# Reshaping a minibinder against a type II secretion protein E domain

Our starting design is a 67-residue minibinder against a bacterial type II secretion system protein E domain-containing protein.

Target: MFATLHTLDATETINRIIAVFPPHQQKQVRLQLASVLRAVISQRLIPRADGQGRCAAVEVMITTPFIRDCVVDKEKTHLIPGAIASGTSQYGMQTFDQSIFALYEQGFVSYEEALHWATNVDEFKLKVQGIAMTSDAARDEMTRAGMDVQRFGR

Starting design: RAGPGIELLPWRADPDDPSEEAYIFLDRAALARNPELARAAYGLFRPPDEMTPEVRRAVRRVARILQ

The two are predicted to dock like this:
Amino acid sequence: MFATLHTLDATETINRIIAVFPPHQQKQVRLQLASVLRAVISQRLIPRADGQGRCAAVEVMITTPFIRDCVVDKEKTHLIPGAIASGTSQYGMQTFDQSIFALYEQGFVSYEEALHWATNVDEFKLKVQGIAMTSDAARDEMTRAGMDVQRFGR
Amino acid sequence: RAGPGIELLPWRADPDDPSEEAYIFLDRAALARNPELARAAYGLFRPPDEMTPEVRRAVRRVARILQ
């Protein structure tokens, strides 16, 4: 059993706006919301590593044509998180996990808190390991070059 | 703040817990054409606490993107 992490994101925000309306109006509301919604910024407050309060991880959704389709069609609304992840470089979007990684990389949140609040824990761990592997590969290359020089220079 | 023609609405999942907030950017002209949606959106509005620096930077970035 895992503790349920209570998180607000763009998908939940959209669903809650629509949920204000009776079910028989919701298809019309989805069309209207899709025509007005330009962006959603969502925050999570995460304890700071230095114990001095909390800092914010931030998700940024920009309503692209594809995301607009996800708002209109209730069967596609669940695709929004993937669309945000795919649109980070091209559209200026940001996932929570990207924001959390930046906070961790800058030393604002501990590794343990970063994992606790990350949406995709395994992917987050691999990203941290990828930085370590890149440093190890560079270190191994310098060691191999140094070992070869010592070997042949002797 | 959000730029010309954009309505920015702060929103909370729990009105008593500011730890999770959303900020919704709406086309003002299109919102005006949809009064029931406008009423729902404004009914979800909560008075903002001070924005965190991270959110403030994100609001500025989104405002530039939406220009």

The binder's second strand pairs with the target's backbone from V36 to Q43. On one side, binder helix 2 lies against target I17, V20, F21 and L33. On the other, binder helix 3 covers target I41, A56 and I62.

Every structure and binding outcome here is computed, not measured. Each variant is built on the working design, the best so far, and compared with it.

## S19→A, E21→Q, N34→Q and T52→V

In which direction do these changes push predicted binding?

Result: Nowhere; it stays about level. Binder A19 loses the backbone hydrogen bond to target L45, and V52 cannot hydrogen-bond to target Q43 as threonine did. Binder Q21 adds contact with Q43, perhaps compensating, while Q34 keeps the bond to target Q32. The starting design stays.

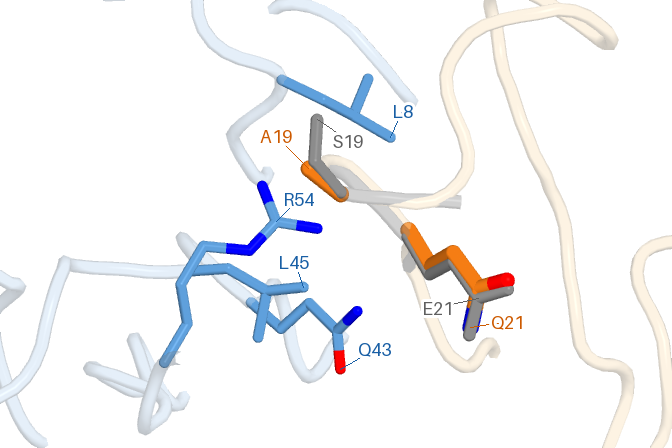
S19→A and E21→Q near target Q43 and L45, with old side chains gray, new ones orange and target residues blue. Dashes in these pictures mark polar contacts in a single prediction; the discussion ignores those that don't recur across predictions.

## L44→H and L66→Q

Does predicted binding rise after L44→H and L66→Q?

Result: No, it falls. Binder L44 rested on target I17 and V20, whereas the more polar histidine only grazes V20. Binder Q66 gains a hydrogen bond to target R38's backbone, apparently too little to offset the lost hydrophobic contact.

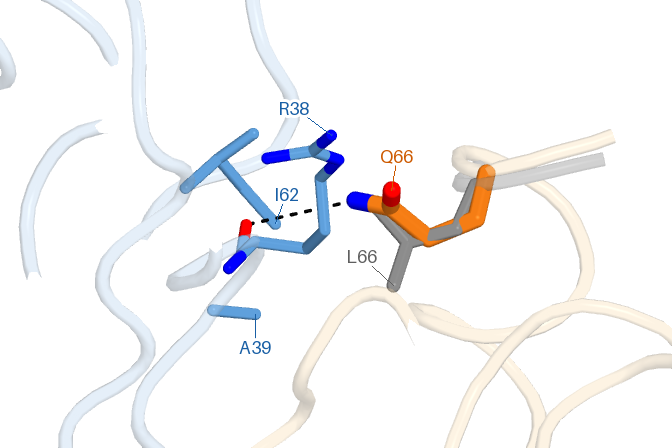
L66→Q beside target R38, A39 and I62.

## Y23→R, L37→M, V59→A and R61→K

How would you describe their expected impact on binding?

Result: Negative, most likely. Binder R23 keeps its backbone bond to target I41 but loses tyrosine's packing there, and the small A59 scarcely reaches I41. Binder M37 lets go of target F21 and V36, and K61 drops the bond to target G92. Any of these losses could contribute.

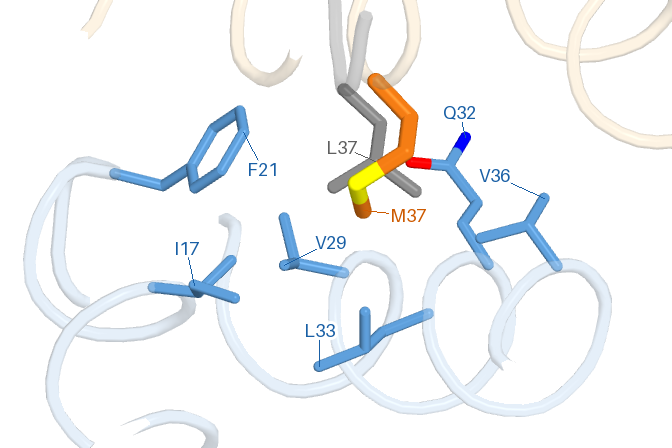
L37→M among target F21, Q32, L33 and V36.

## E36→R and L37→V

Is this variant a predicted improvement over the working design?

Result: No, it's on par. The shorter binder V37 gives up target F21, L33 and V36. Next door, binder R36 lies along F21 and hydrogen-bonds to target Q25, Q28 and Q32, which may make up the difference.

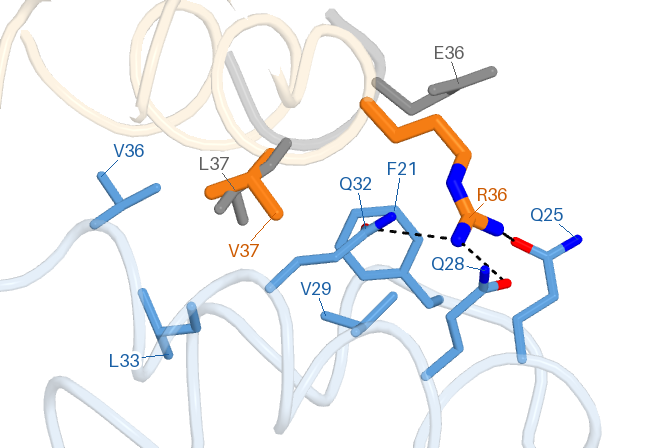
E36→R and L37→V facing target F21, Q25, Q28 and Q32.

## D27→W and A58→I

Which way do D27→W and A58→I move predicted binding?

Result: Downward. Binder W27 keeps the backbone bond to target V36 but forfeits the salt bridge with target R38. Binder I58 reaches target V58, yet binder E54 and I65 lose their contacts, suggesting that the added bulk shifts helix 3.

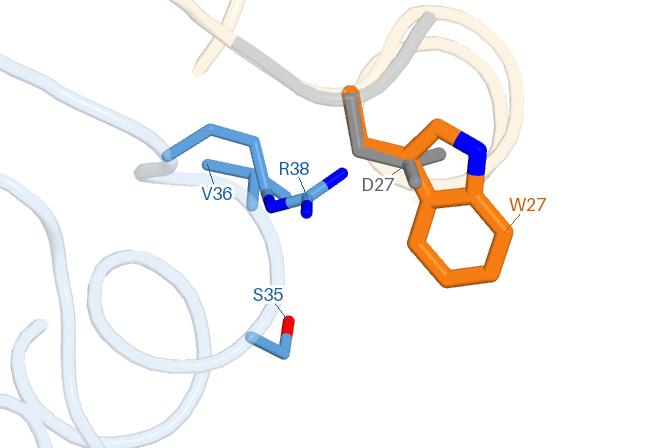
D27→W beside target S35, V36 and R38.

## P18→D, E21→Q, I24→V and N34→Q

Does predicted binding rise after these changes?

Result: Yes, it rises. Binder D18 trades a backbone bond to target Q43 for a salt bridge with target R54. Binder Q21 and Q34 preserve the existing hydrogen bonds, while V24 sits more loosely against target T13. The salt bridge is a tempting explanation, but no change is isolated here. All four enter the working design.

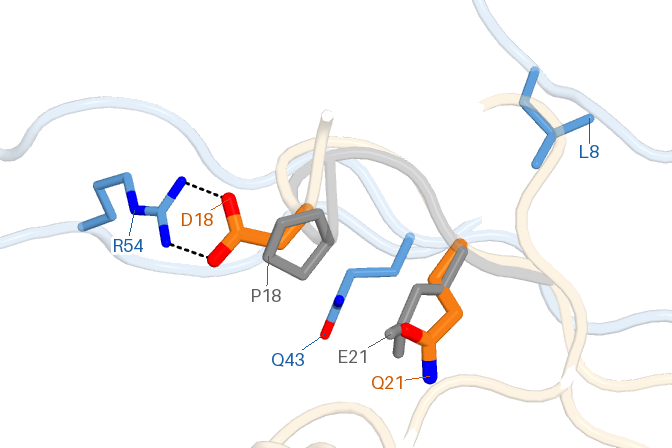
P18→D and E21→Q near target Q43 and R54.

## P10→R and A41→L

What impact on binding should we expect from P10→R and A41→L?

Result: Positive, most likely. Binder L41 reaches target I17, which alanine did not, extending helix 2's hydrophobic face. Binder L31 also settles against target V36. Binder position 10 makes no lasting contact with either side chain, so leucine is the plainer explanation, though arginine could act indirectly. Both changes are carried forward.

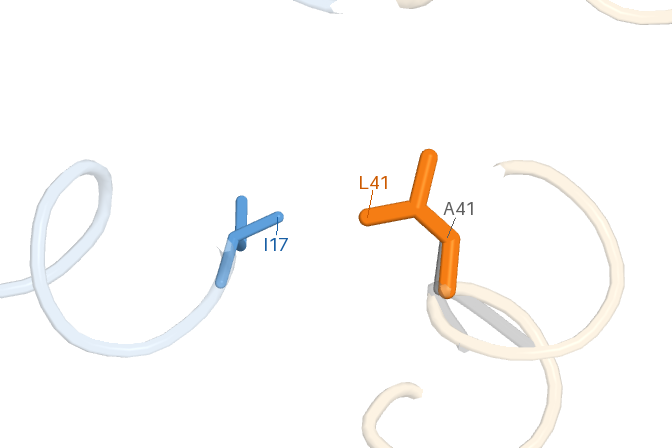
A41→L beside target I17.

## Y23→H and L66→R

Is this variant expected to bind better than the working design?

Result: No, it's a large step backward. Binder H23 retains the backbone bond to target I41 but loses the side-chain packing. Binder R66 abandons target R38, possibly through repulsion between like charges. Both positions have now figured in two setbacks, always alongside other changes.

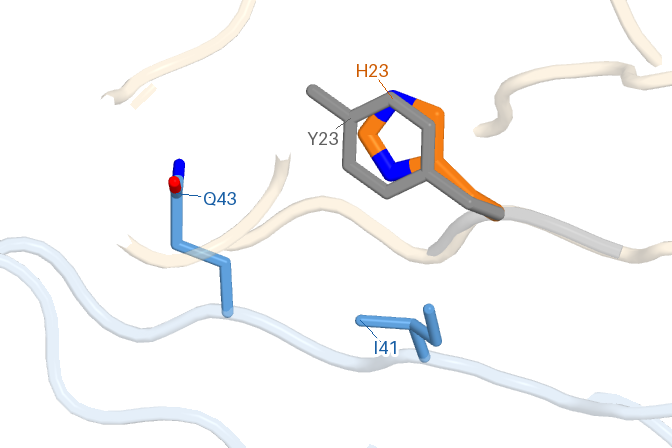
Y23→H beside target I41 and Q43.

## S19→D, Q34→N, L37→F and E54→D

In which direction do these changes send predicted binding?

Result: Downward. Binder D19 pairs with target R54, but D18 loses that same salt bridge. Two shortened side chains lose hydrogen bonds: binder N34 to target Q32, and binder D54 to target A56. Binder F37 stays hydrophobic yet misses target V36, hinting that shape matters too.

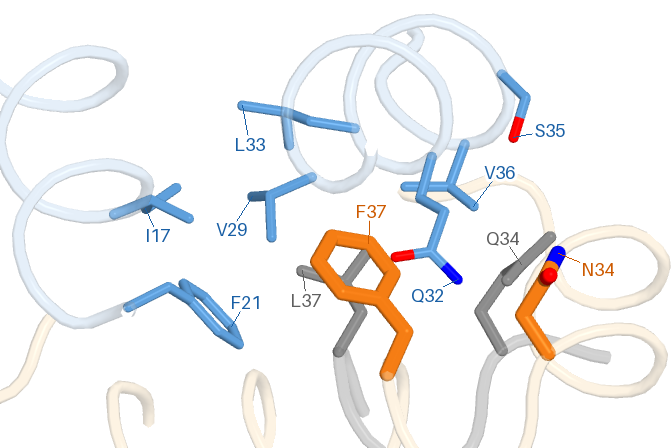
L37→F and Q34→N near target F21, Q32, L33 and V36.

## F45→Q, T52→Q, E54→Y and L66→M

Does modelled binding go up with this set?

Result: No, it falls. Binder Q45 leaves target I17, which phenylalanine covered, and Y54 exchanges its hold on target A56 for contact with target L103. Binder Q52 and M66 add contacts with target L45 and I62, respectively. Uncovering hydrophobic I17 plausibly costs more than these additions return.

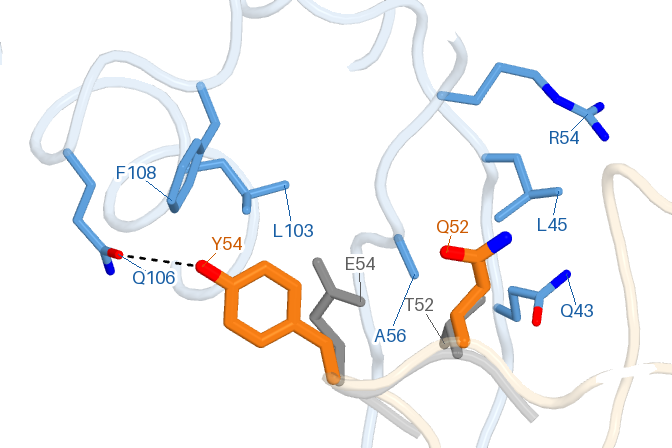
E54→Y and T52→Q near target L45, A56 and L103.

## L37→A and L41→P

How would you describe this pair's predicted effect on binding?

Result: Negative, most likely. Binder L37 nestled among target F21, Q32, L33 and V36; alanine merely brushes F21. Binder P41 touches target I17 and F21, but proline lacks the backbone NH that a helix needs. Lost packing and a strained helix could both contribute.

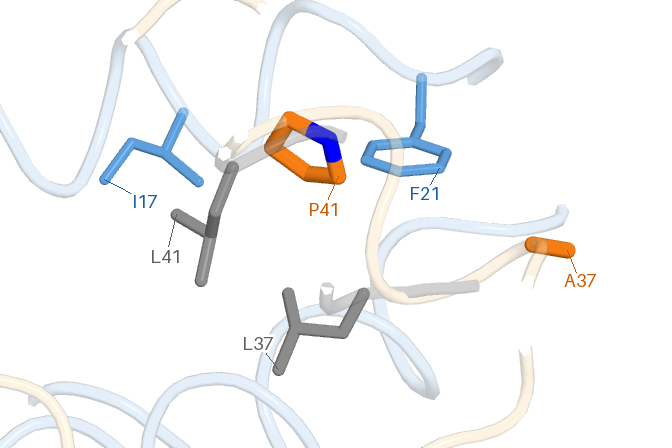
L37→A and L41→P near target I17 and F21, with the old binder laid onto the new pose.

## A2→P, D18→P, S19→A and E36→D

Is this variant a predicted improvement?

Result: No, it's on par. Binder position 2 stays off the interface, and position 36 stays at its edge. Binder A19 keeps the backbone bond to target L45. Binder P18 cannot pair with target R54, but neighboring D17 steps in, perhaps masking the loss.

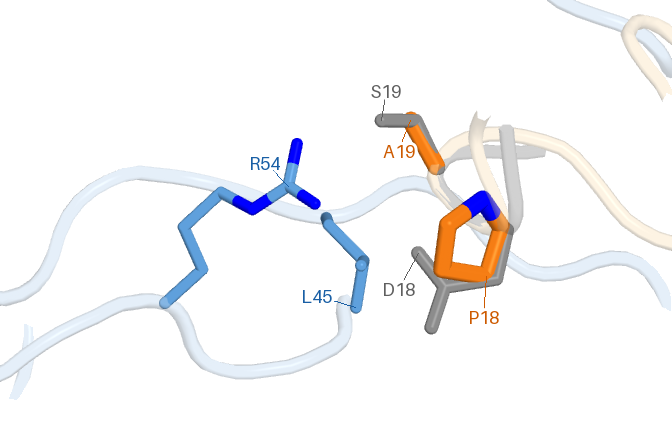
D18→P and S19→A near target L45 and R54.

## W11→Y, D18→P, S19→A and T52→A

Where do these changes take predicted binding?

Result: Nowhere much. Binder Y11 preserves tryptophan's contacts with target L8 and R16 and adds a hydrogen bond to R16, while A52 loosens from target A56. With P18 and A19 in the loop, binder D17 again takes over the salt bridge to target R54.

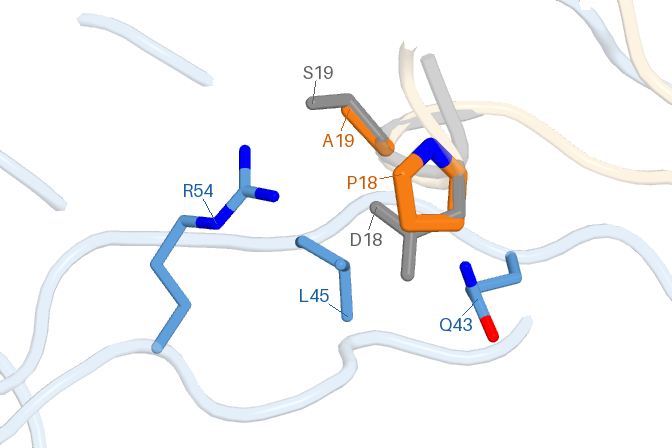
D18→P and S19→A beside target Q43, L45 and R54.

## S19→D and Y23→V

Does predicted binding rise after S19→D and Y23→V?

Result: No, it falls. Binder D19 again takes target R54 from D18, and this time loses its backbone bond to target L45. Binder V23 suits a strand and keeps its backbone pairing, but like arginine and histidine it fails to reproduce tyrosine's packing against target I41.

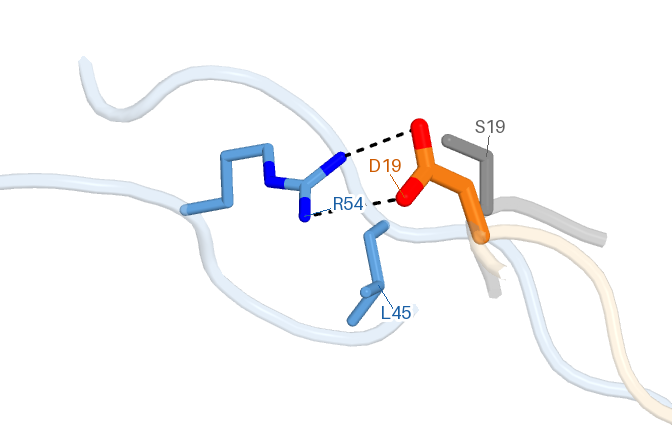
S19→D near target L45 and R54.

## D18→P, Q34→N, T52→V and I65→Y

What is their expected impact on binding?

Result: Negligible, most likely. Binder N34 keeps the bond to target Q32, Y65 still meets target I62, and V52 eases off target A56. Binder P18 loses the salt bridge to target R54 with no apparent stand-in there, so that bridge looks dispensable, although binder D27 regains one with target R38.

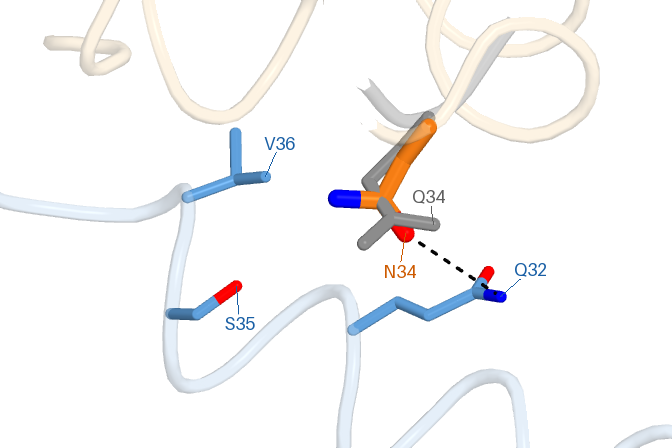
Q34→N beside target Q32, S35 and V36.

## E54→P and R61→Y

Does this pair improve on the working design's predicted binding?

Result: No, it's on par. Binder P54 loses the hydrogen bond to target A56 but stays against it and reaches target G153 and R154. Binder Y61 bonds to the backbone of target Y91 instead of G92, and touches target Q150 and F152. These extra contacts, mostly with the target's tail, bring no net gain.

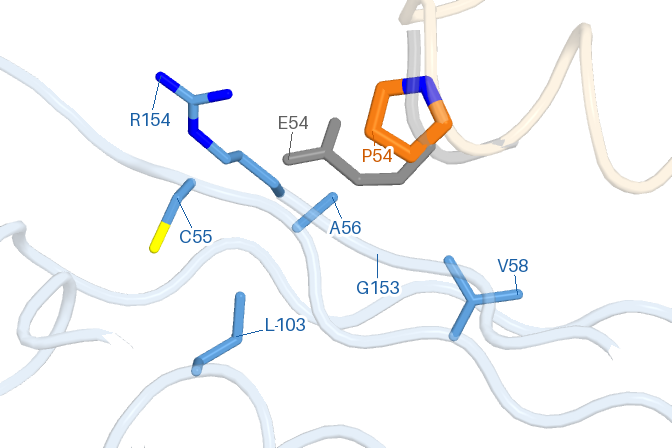
E54→P near target A56, G153 and R154.

## W11→H and D27→A

In which direction do W11→H and D27→A push predicted binding?

Result: Neither; it stays about level. Binder H11 still touches target L8 and now hydrogen-bonds to target R16. Binder A27 keeps the backbone bond to target V36 and the contact with target R38, suggesting that this position needs no negative charge.

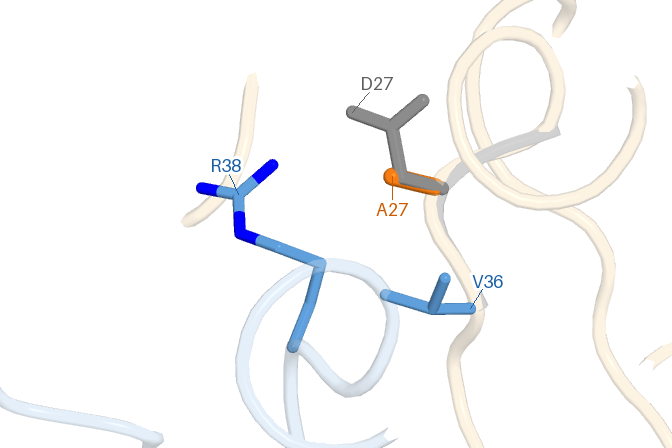
D27→A beside target V36 and R38.

## I6→L, Q21→I, L31→K and L41→A

Does computed binding rise after these changes?

Result: No, it falls sharply. The variant cannot be placed reliably on the target, so we know only the old contacts. Binder L31 and L41 touched target V36 and I17, Q21 paired with target Q43, and I6 skimmed target R38. Removing both leucines may undermine the interface or the fold, but contacts cannot settle the cause.

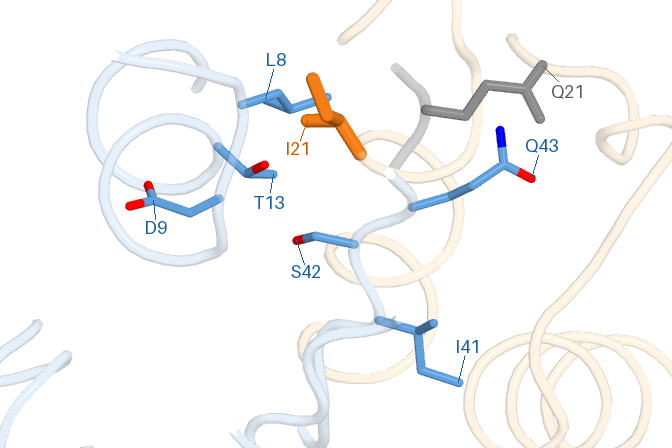
Q21→I near target I41, S42 and Q43, with the variant laid onto the earlier design's pose.

## F25→H, L26→M, L37→Q and E54→I

How would you describe their predicted impact on binding?

Result: Strongly negative, most likely. Binder H25 keeps its backbone bonds but loses target I41, and M26 loses target L37. Binder Q37 trades leucine's broad packing for a hydrogen bond to target Q32. Binder I54 gives up the bond to target A56 while reaching target V58. Thinner hydrophobic contact across the center is the likely cost.

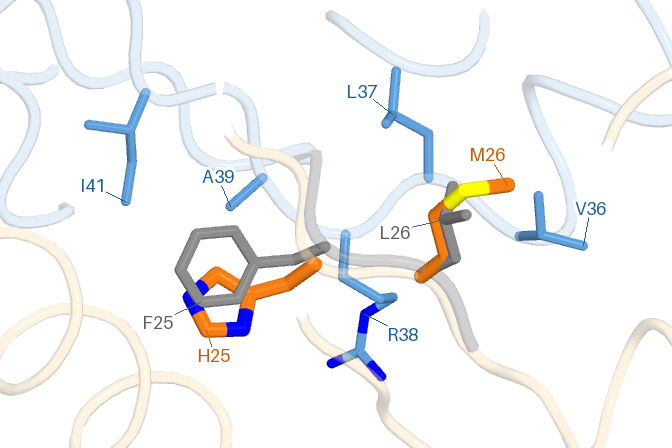
F25→H and L26→M along target V36, L37, A39 and I41.

## What does this target want from a binder?

The best design carries P10→R, P18→D, E21→Q, I24→V, N34→Q and A41→L, and its predicted binding is far better than the starting design's.

Final design: RAGPGIELLRWRADPDDDSEQAYVFLDRAALARQPELARALYGLFRPPDEMTPEVRRAVRRVARILQ

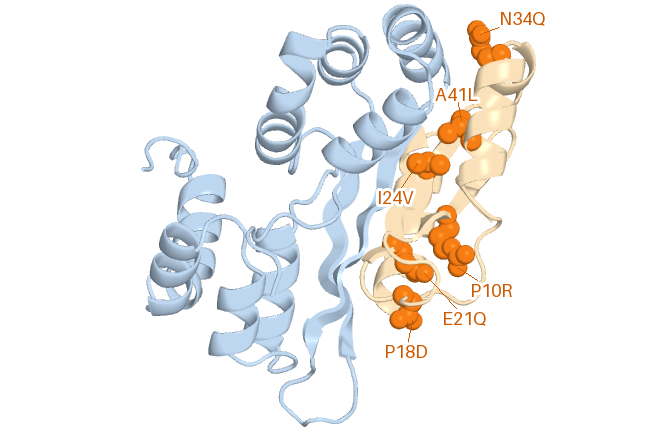
The final complex, with the target pale blue, the binder pale orange and the side chains that differ from the start as orange spheres.

The predictions favor a paired strand flanked by hydrophobic packing. Binder positions 19, 21, 23, 25 and 27 make backbone bonds along the target from L45 to V36. Pairing alone appears insufficient: the favored design also sets large aromatics, binder Y23 and F25, against target I41, and binder L26 against target V36 and L37.

On the helical side, the predictions favor leucine at binder 37, among target F21, L33 and V36, and bulky hydrophobic residues at binder 41, 44 and 45 over target I17 and V20. Binder L31 adds cover on target V36, while across the strand binder L66 lies along target R38. Since changes always came in groups, each preference is an inference.

Binder positions 11, 18, 34, 52, 54 and 61 look more forgiving, and no particular salt bridge appears essential. What the predictions discourage is making the hydrophobic anchors polar, or shrinking them without compensating contacts, even when a new hydrogen bond comes in exchange.